# Fitting a helical minibinder to riboflavin synthase

The binder covered a mixed surface on riboflavin synthase from the FCB group of bacteria: an N-terminal segment bordered by acidic residues, several polar strands, and a hydrophobic C-terminal helix.

Target sequence: MFTGIVEEVGKIDNIIQRGKARIFTVRSKKLIKEIKIGDSIAINGVCLTVFERQTDRFKVEAVEETIKKTNLGDLKTGDLVNLELSLKLEERLGGHIVLGHVDTTGTIKSIKKLKNSWIFEIEFPEKFGRYIISEGSIAVDGISLTVAELDANRFKVSIIPFTWENTNLKFRKVGDRVNLEFDFFGKYVERFLKTMEVKLWREG

Starting binder, 75 residues with two helices at the interface: SPLDFPPDILESVLRFLAVLEAFVRAKERRVARVSAGASPGEQRAYRREQLGVFYRYLRQLRALARRLAAARARQ

Predicted starting complex, target first:
């Protein structure tokens, strides 16, 4: 399970094509001290299993489906990626919460710098619009962010300086593909509240 | 339809609330660790960015649970 808190920006050191899968070697300066073989790590919000580690890097394998459905297929040597180590098993929360499963990808359509923030506008497939909640949470490349504005096929997020400095967002450009994971908690909260609203209306 | 609820909607809300509380505690610990070297102002801004939505969810679910418990007690 992942919180959407980026713990480190890692660097792609090497990419090996293995059949239809890819092996990524990732440099890590901080998390490598905590990473063990068999751990789950989110790379741009994609949950992968560590199968090898060295002093300053680790290896993960992404299967064909993962390469096709996420921006991991776009990665090149030297690219910077958001890293989050998974929570321990004791902290597991019912099997349906923030699994590090990318739901879709979006495209950065604009980046506007303001005095004390950046506004990213991200286009997404319209069929996923019902899963995005205005003023709710969304994970963008494994970064938990608040939806500031929402249209039929675009949303905007406001990025504070700390998030800009401590994630890969400052290296992103217009046209870049980003991984999107919808807010599981927000959907259930909305469903519970809507159900209660209907019940109260019916009862007067 | 309210008839599509689990047999005990209050129990479902309470179970989900416990899960969300555990998630928020875990997220709070990570927010604190990641931002430990930042200024107090940056720490506050980052907490708001990362936790504000989930604190709102907690408030909404706690209020809902209280209303459901009150409604059940009147039956």
């Amino acid at each position: 399970m992942f919180t959407g808190i980026v713990e480190e920006v890692g660097k792609i050191d090497n990419i090996i094509q293995r059949g239809k899968a890819r092996i990524f070697t990732v440099r890590s300066k901080k998390l490598i001290k905590e990473i063990k073989i068999g751990d789950s790590i989110a790379i741009n919000g994609v949950c992968l299993t560590v199968f090898e580690r060295q002093t300053d890097r680790f290896k993960v394998e992404a299967v064909e489906e993962t390469i096709k459905k996420t921006n991991l297929g776009d990665l090149k040597t030297g690219d910077l990626v958001n890293l989050e180590l998974s929570l321990k098993l004791e902290e597991r929360l019912g099997g349906h919460i923030v699994l590090g499963h990318v739901d879709t990808t979006g495209t950065i359509k604009s980046i506007k710098k303001l005095k004390n923030s950046w506004i990213f506008e991200i286009e997404f497939p319209e069929k996923f619009g019902r899963y995005i909640i205005s003023e709710g949470s969304i994970a963008v490349d494994g970064i938990s962010l608040t939806v500031a504005e929402l249209d039929a096929n675009r949303f905007k997020v406001s990025i504070i300086p700390f998030t800009w400095e401590n994630t890969n967002l400052k290296f992103r450009k217009v046209g870049d593909r980003v991984n999107l994971e919808f807010d599981f908690f927000g959907k259930y909260v909305e469903r519970f509240l809507k159900t209660m609203e209907v019940k109260l209306w019916r009862e007067g | 339809s309210p008839l599509d609820f689990p047999p005990d909607i209050l129990e479902s809300v309470l179970r989900f609330l416990a899960v969300l509380e555990a998630f928020v505690r875990a997220k709070e610990r990570r927010v604190a660790r990641v931002s430990a070297g930042a200024s107090p102002g940056e720490q506050r801004a980052y907490r708001r960015e990362q936790l504000g939505v989930f604190y709102r969810y907690l408030r909404q679910l706690r209020a809902l649970a209280r209303r459901l418990a009150a409604a059940r007690a009147r039956q």

All structures and binding effects here were predicted by computation, not measured. Each variant was built from and compared with the best design so far, called the reference, which was initially the starting binder. Residues belong to the binder unless marked as the target's.

## Polar edges and the hydrophobic helix

The predicted effect of R56->L was weaker target engagement than the reference. In helix 2, R56 had hydrogen-bonded to the backbone of target E135. Leucine's side chain cannot donate that bond and found no lasting contact, suggesting that this edge suited a long polar residue.

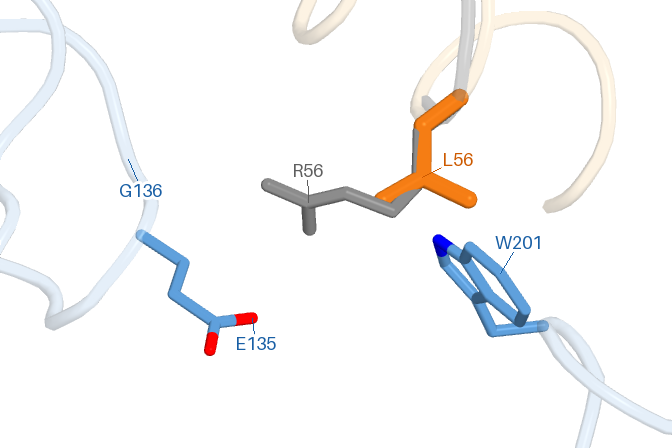
R56->L near target E135, G136 and W201, with the old side chain gray, the new one orange and target residues blue. Here and below, any dashes link polar atoms that lie close in one sampled model; the discussion ignores those that don't recur across predictions.

The binder bearing R33->D + L61->K was predicted to bind far less tightly than the reference. In helix 1, D33 lost the salt bridge to target E7. In helix 2, L61 had rested on target V189 and F192, whereas lysine only grazed target Y188 and F192. Either the lost charge pair or a charge beside hydrophobic residues could have been responsible.

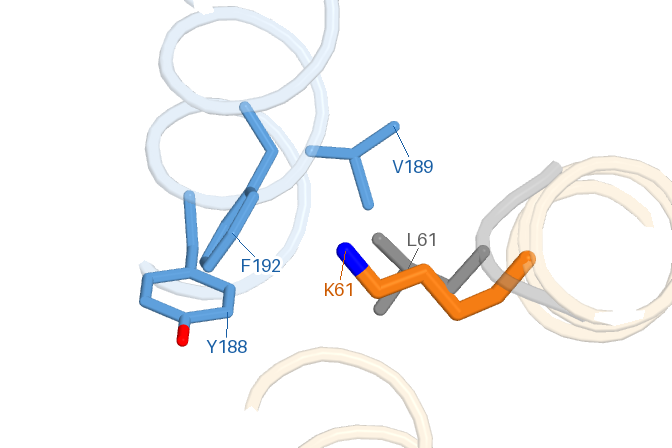
L61->K beside target Y188, V189 and F192.

With F16->M + A45->Y introduced, predicted binding weakened greatly. In helix 1, methionine kept phenylalanine's partners, target F185, Y188 and F192, and added target F184. In helix 2, Y45 leaned on target I160, which alanine had only brushed, while E49 lost both its hydrogen bonds. The added packing apparently could not offset losing the ring, those bonds, or both.

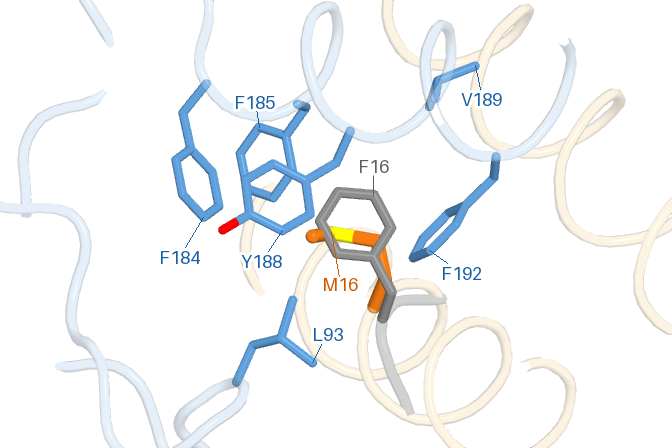
F16->M among target F184, F185, Y188 and F192.

## The acidic patch

Per the model, binding after R30->V fell below the reference. From helix 1, arginine had formed salt bridges with target E7 and E84, hydrogen-bonded to the backbone of target L85, and lain against target I5 and L87. Valine retained only target I5, so both reach and positive charge probably mattered.

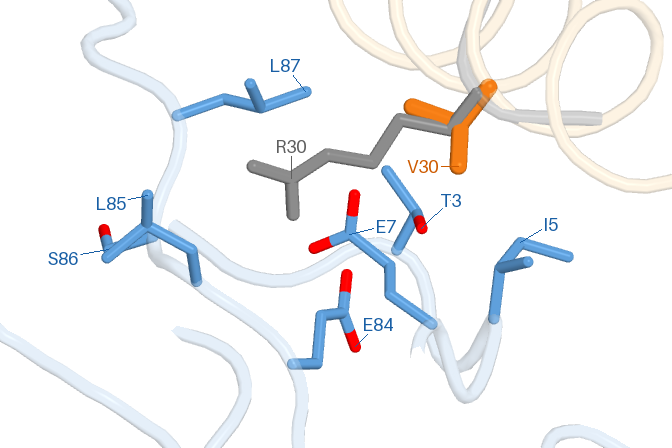
R30->V facing target I5, E7, E84, L85 and L87.

## Around target F192

The computed effect of F5->L + V13->A was reduced engagement. In the binder's N-terminal loop, F5 had skimmed target T195, M196 and K199, and leucine settled against the last of these. Position 13 in helix 1 still touched target F192, so the contacts did not explain the decline.

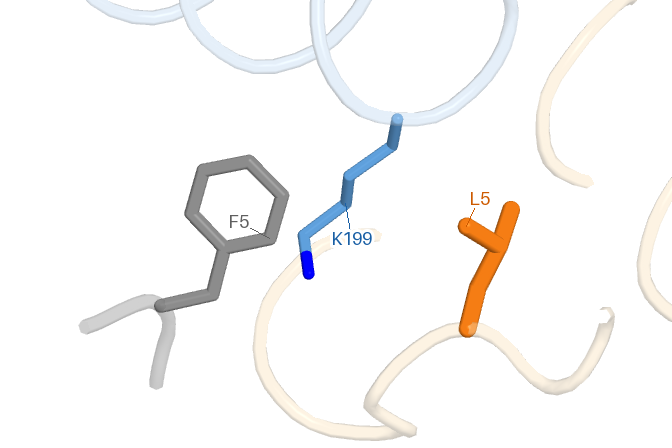
F5->L near target K199, with the old binder laid onto the new pose.

The binder bearing V13->L + Q60->E was expected to bind less tightly than the reference. Position 13 again kept target F192. In helix 2, Q60 had packed against target L193, but glutamate hardly reached it, and L61 lost target F192. A charge may have been unwelcome along this hydrophobic face, although the larger L13 could also have contributed.

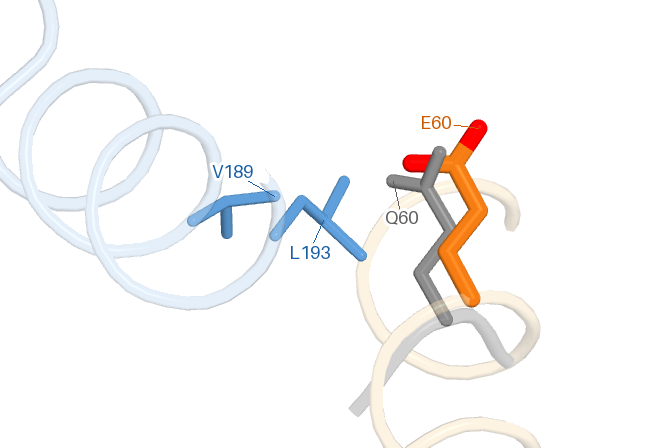
Q60->E beside target V189 and L193.

## The central strands

When F23->L + V53->N was introduced, modelled binding weakened. In helix 1, position 23 kept target M1, T3 and F185. In helix 2, position 53 exchanged packing on target G136 and T146 for hydrogen bonds to target E135, S137 and T146, while K27 and E49 each lost one. Polar groups must shed water to pair up, so the new bonds may have gained little.

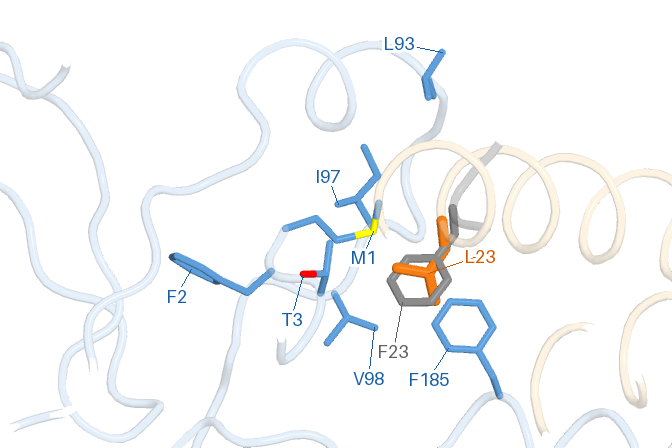
F23->L among target M1, T3, V98 and F185.

Per the model, binding after V34->L + F54->Y moved downward. In helix 1, L34 kept target I5 and F162, but both it and R30 lost packing against target E7. In helix 2, Y54 retained target S137 and F185 and added hydrogen bonds to target S137 and D183, while V53 lost target T146. Either larger side chain may have displaced its neighbors.

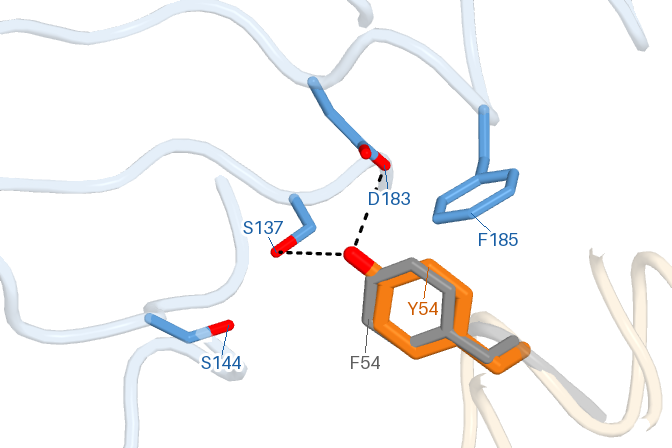
F54->Y beside target S137, D183 and F185.

The predicted effect of F5->H + E49->W was poorer engagement than the reference. Histidine gave up F5's faint contacts. In helix 2, tryptophan stayed against target I160 but replaced glutamate's hydrogen bonds to target I160 and T163 with one to the backbone of target S158. That trade may have been unfavorable, though it was not tested alone.

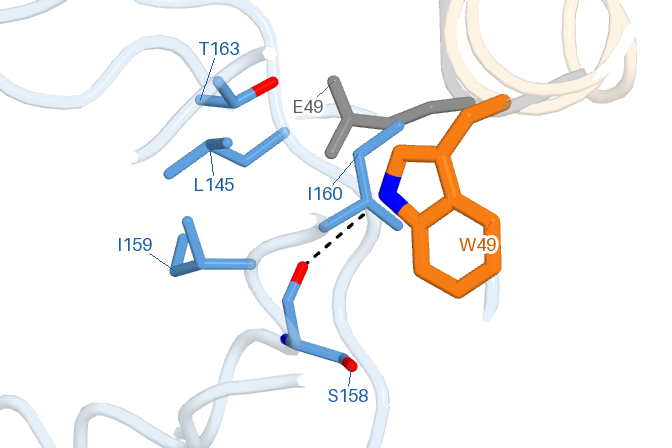
E49->W near target S158, I160 and T163.

## The target's N-terminal segment

The binder bearing F23->S + R30->E was predicted to bind far less tightly, and it could not be placed reliably on the target. Its new contacts were therefore unknown. Serine removed the ring that had covered target M1, T3 and F185, and glutamate plausibly repelled target E7 and E84, arginine's former partners.

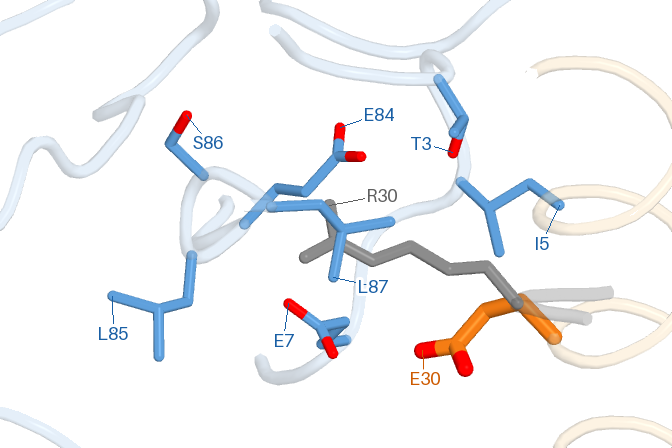
R30->E with target I5, E7, E84 and L87.

## The target's C-terminal helix and nearby loop

With F5->L + I9->E introduced, predicted binding stayed about the same. Position 9 in helix 1 left target F192 for target M196 and a salt bridge with target K199. L5 moved onto target F192, perhaps compensating. E49 lost its bond to the backbone of target I160, as in several weaker variants, so that loss alone was a poor guide to outcome.

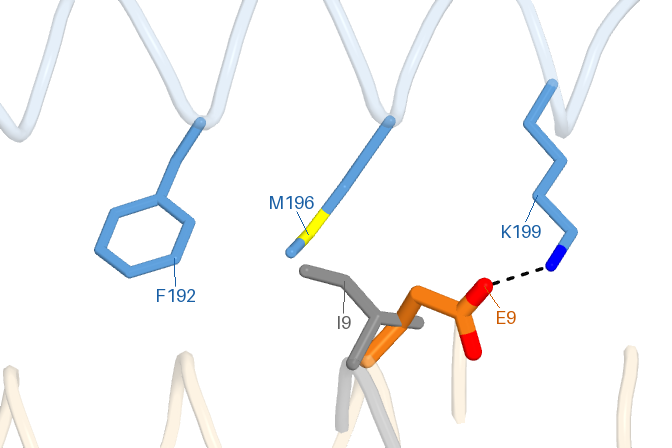
I9->E near target F192, M196 and K199.

Per the model, binding after L61->M moved upward, and this variant became the reference. Methionine kept leucine's partners, target V189 and F192, and F16 gained contact with target V189. Unlike the earlier lysine, methionine offered flexibility without charge, which probably let this hydrophobic cluster fit more closely.

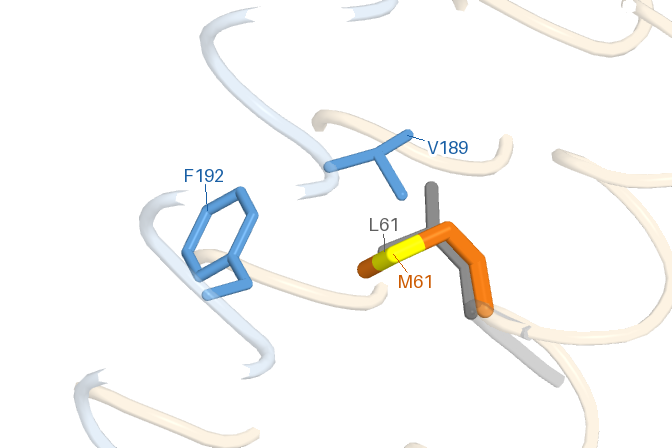
L61->M beside target V189 and F192.

The computed effect of F5->L + I9->P was improved engagement, and both changes joined M61 in the reference. Position 5 shifted from target M196 and K199 to target Y188 and F192. I9 had by now only grazed target T195, whereas proline rested on target M196. R67 also gained a salt bridge with target E197. Since earlier variants with L5 had brought no gain, its value may have depended on M61, or on proline shaping the start of helix 1.

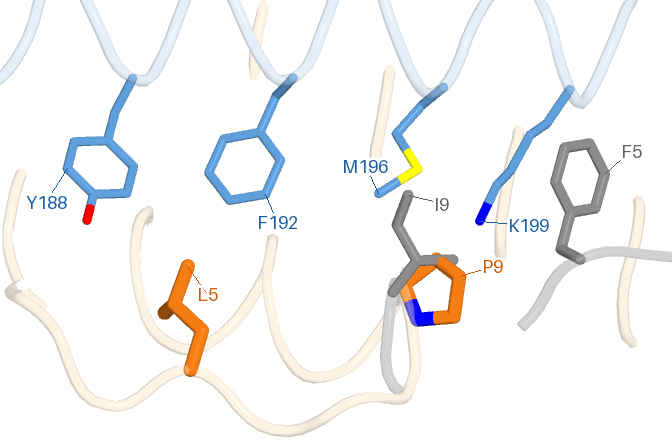
F5->L + I9->P near target Y188, F192, M196 and K199, with the old binder laid onto the new pose.

The binder bearing V19->W + Q50->A was expected to bind about as tightly as the reference and was not kept. In helix 1, position 19 swapped target I97 for target L93 while holding target F185. In helix 2, alanine lost Q50's hydrogen bond to target S144 and most of its packing on target I5 and S144, while E49 gained contacts with target L145 and I160. Gains and losses may have cancelled.

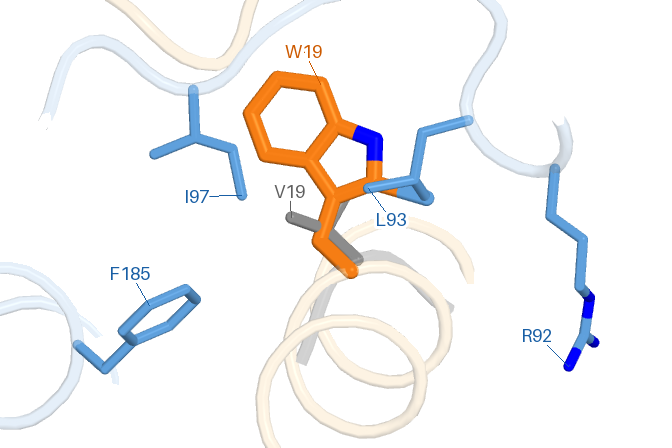
V19->W among target R92, L93, I97 and F185.

When P2->E + R15->Y was introduced, predicted binding improved, and both changes were carried forward. In the N-terminal loop, P2 had lain against target F184 and Y188. Glutamate instead formed a salt bridge with target K187, a hydrogen bond to target Y188 and a backbone bond to target H96. L3 added a backbone bond to target Y188. In helix 1, Y15 merely brushed target G94, where arginine had made no stable contact. The loop's new network seemed the likelier cause, though neither change was isolated.

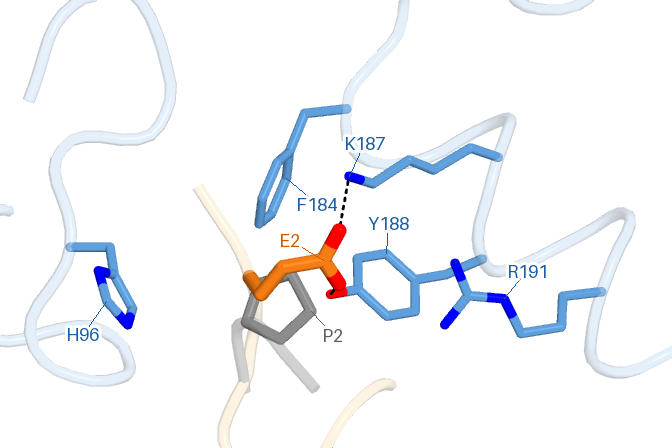
P2->E near target H96, F184, K187 and Y188.

Per the model, binding after Y15->G + A26->N dropped below the new reference. In helix 1, N26 firmed up alanine's light contacts with target M1 and L87, while G15 had no lasting partner. E2 lost its links to target K187 and Y188, possibly because glycine loosened the helix that followed the loop.

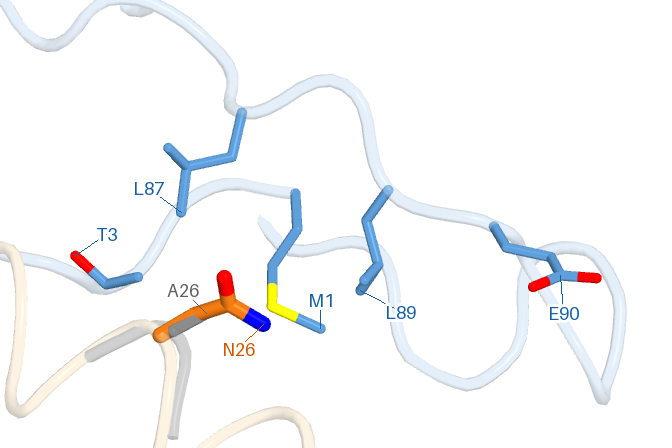
A26->N beside target M1, T3 and L87.

The predicted effect of V13->A + V19->I was engagement comparable to the reference, which stayed in place. Alanine still touched target F192, and isoleucine added target I97 to valine's contact with target F185. L64 gained target L193 as M61 lost it, suggesting an even exchange of packing.

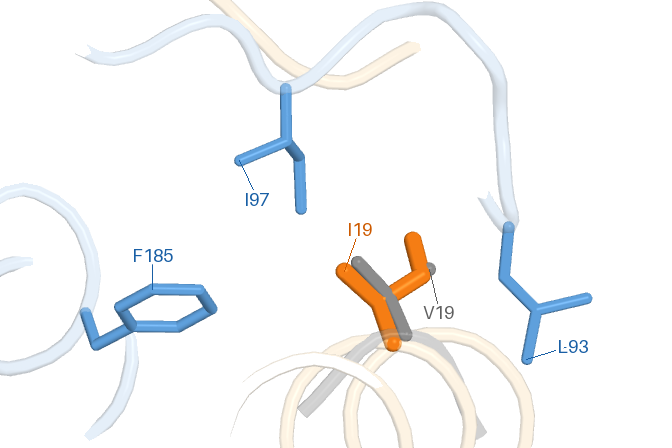
V19->I among target L93, I97 and F185.

## The whole interface

The best design carried P2->E + F5->L + I9->P + R15->Y + L61->M. It was predicted to bind far better than the starting binder, with a confidently modelled interface.

Final sequence: SELDLPPDPLESVLYFLAVLEAFVRAKERRVARVSAGASPGEQRAYRREQLGVFYRYLRQMRALARRLAAARARQ

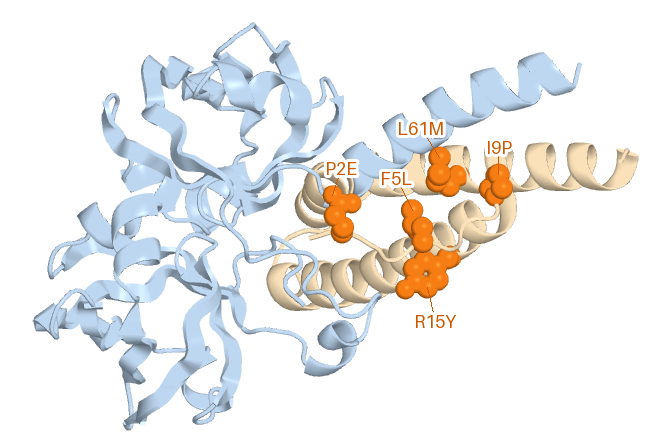
The final complex, with the target pale blue, the binder pale orange and side chains that differ from the start as orange spheres.

The predictions favored hydrophobic cover over target F185, Y188, V189, F192 and M196, supplied by aromatic F16, F23, F54 and Y57, flexible M61, and L5 paired with P9. Around that core, they favored well-placed polar side chains: R30 at target E7 and E84, R56 at the backbone of target E135, and E2, introduced with Y15, at target K187.

They disfavored replacing either arginine with a short hydrophobic residue. With less certainty, because the changes came in pairs, they also disfavored charges at positions 60 and 61, loss of the rings at 16 and 23, and glycine within helix 1. Variants with extra hydrogen bonds to the target's central strands were predicted to bind less well, which argued for keeping positions 53 and 54 nonpolar.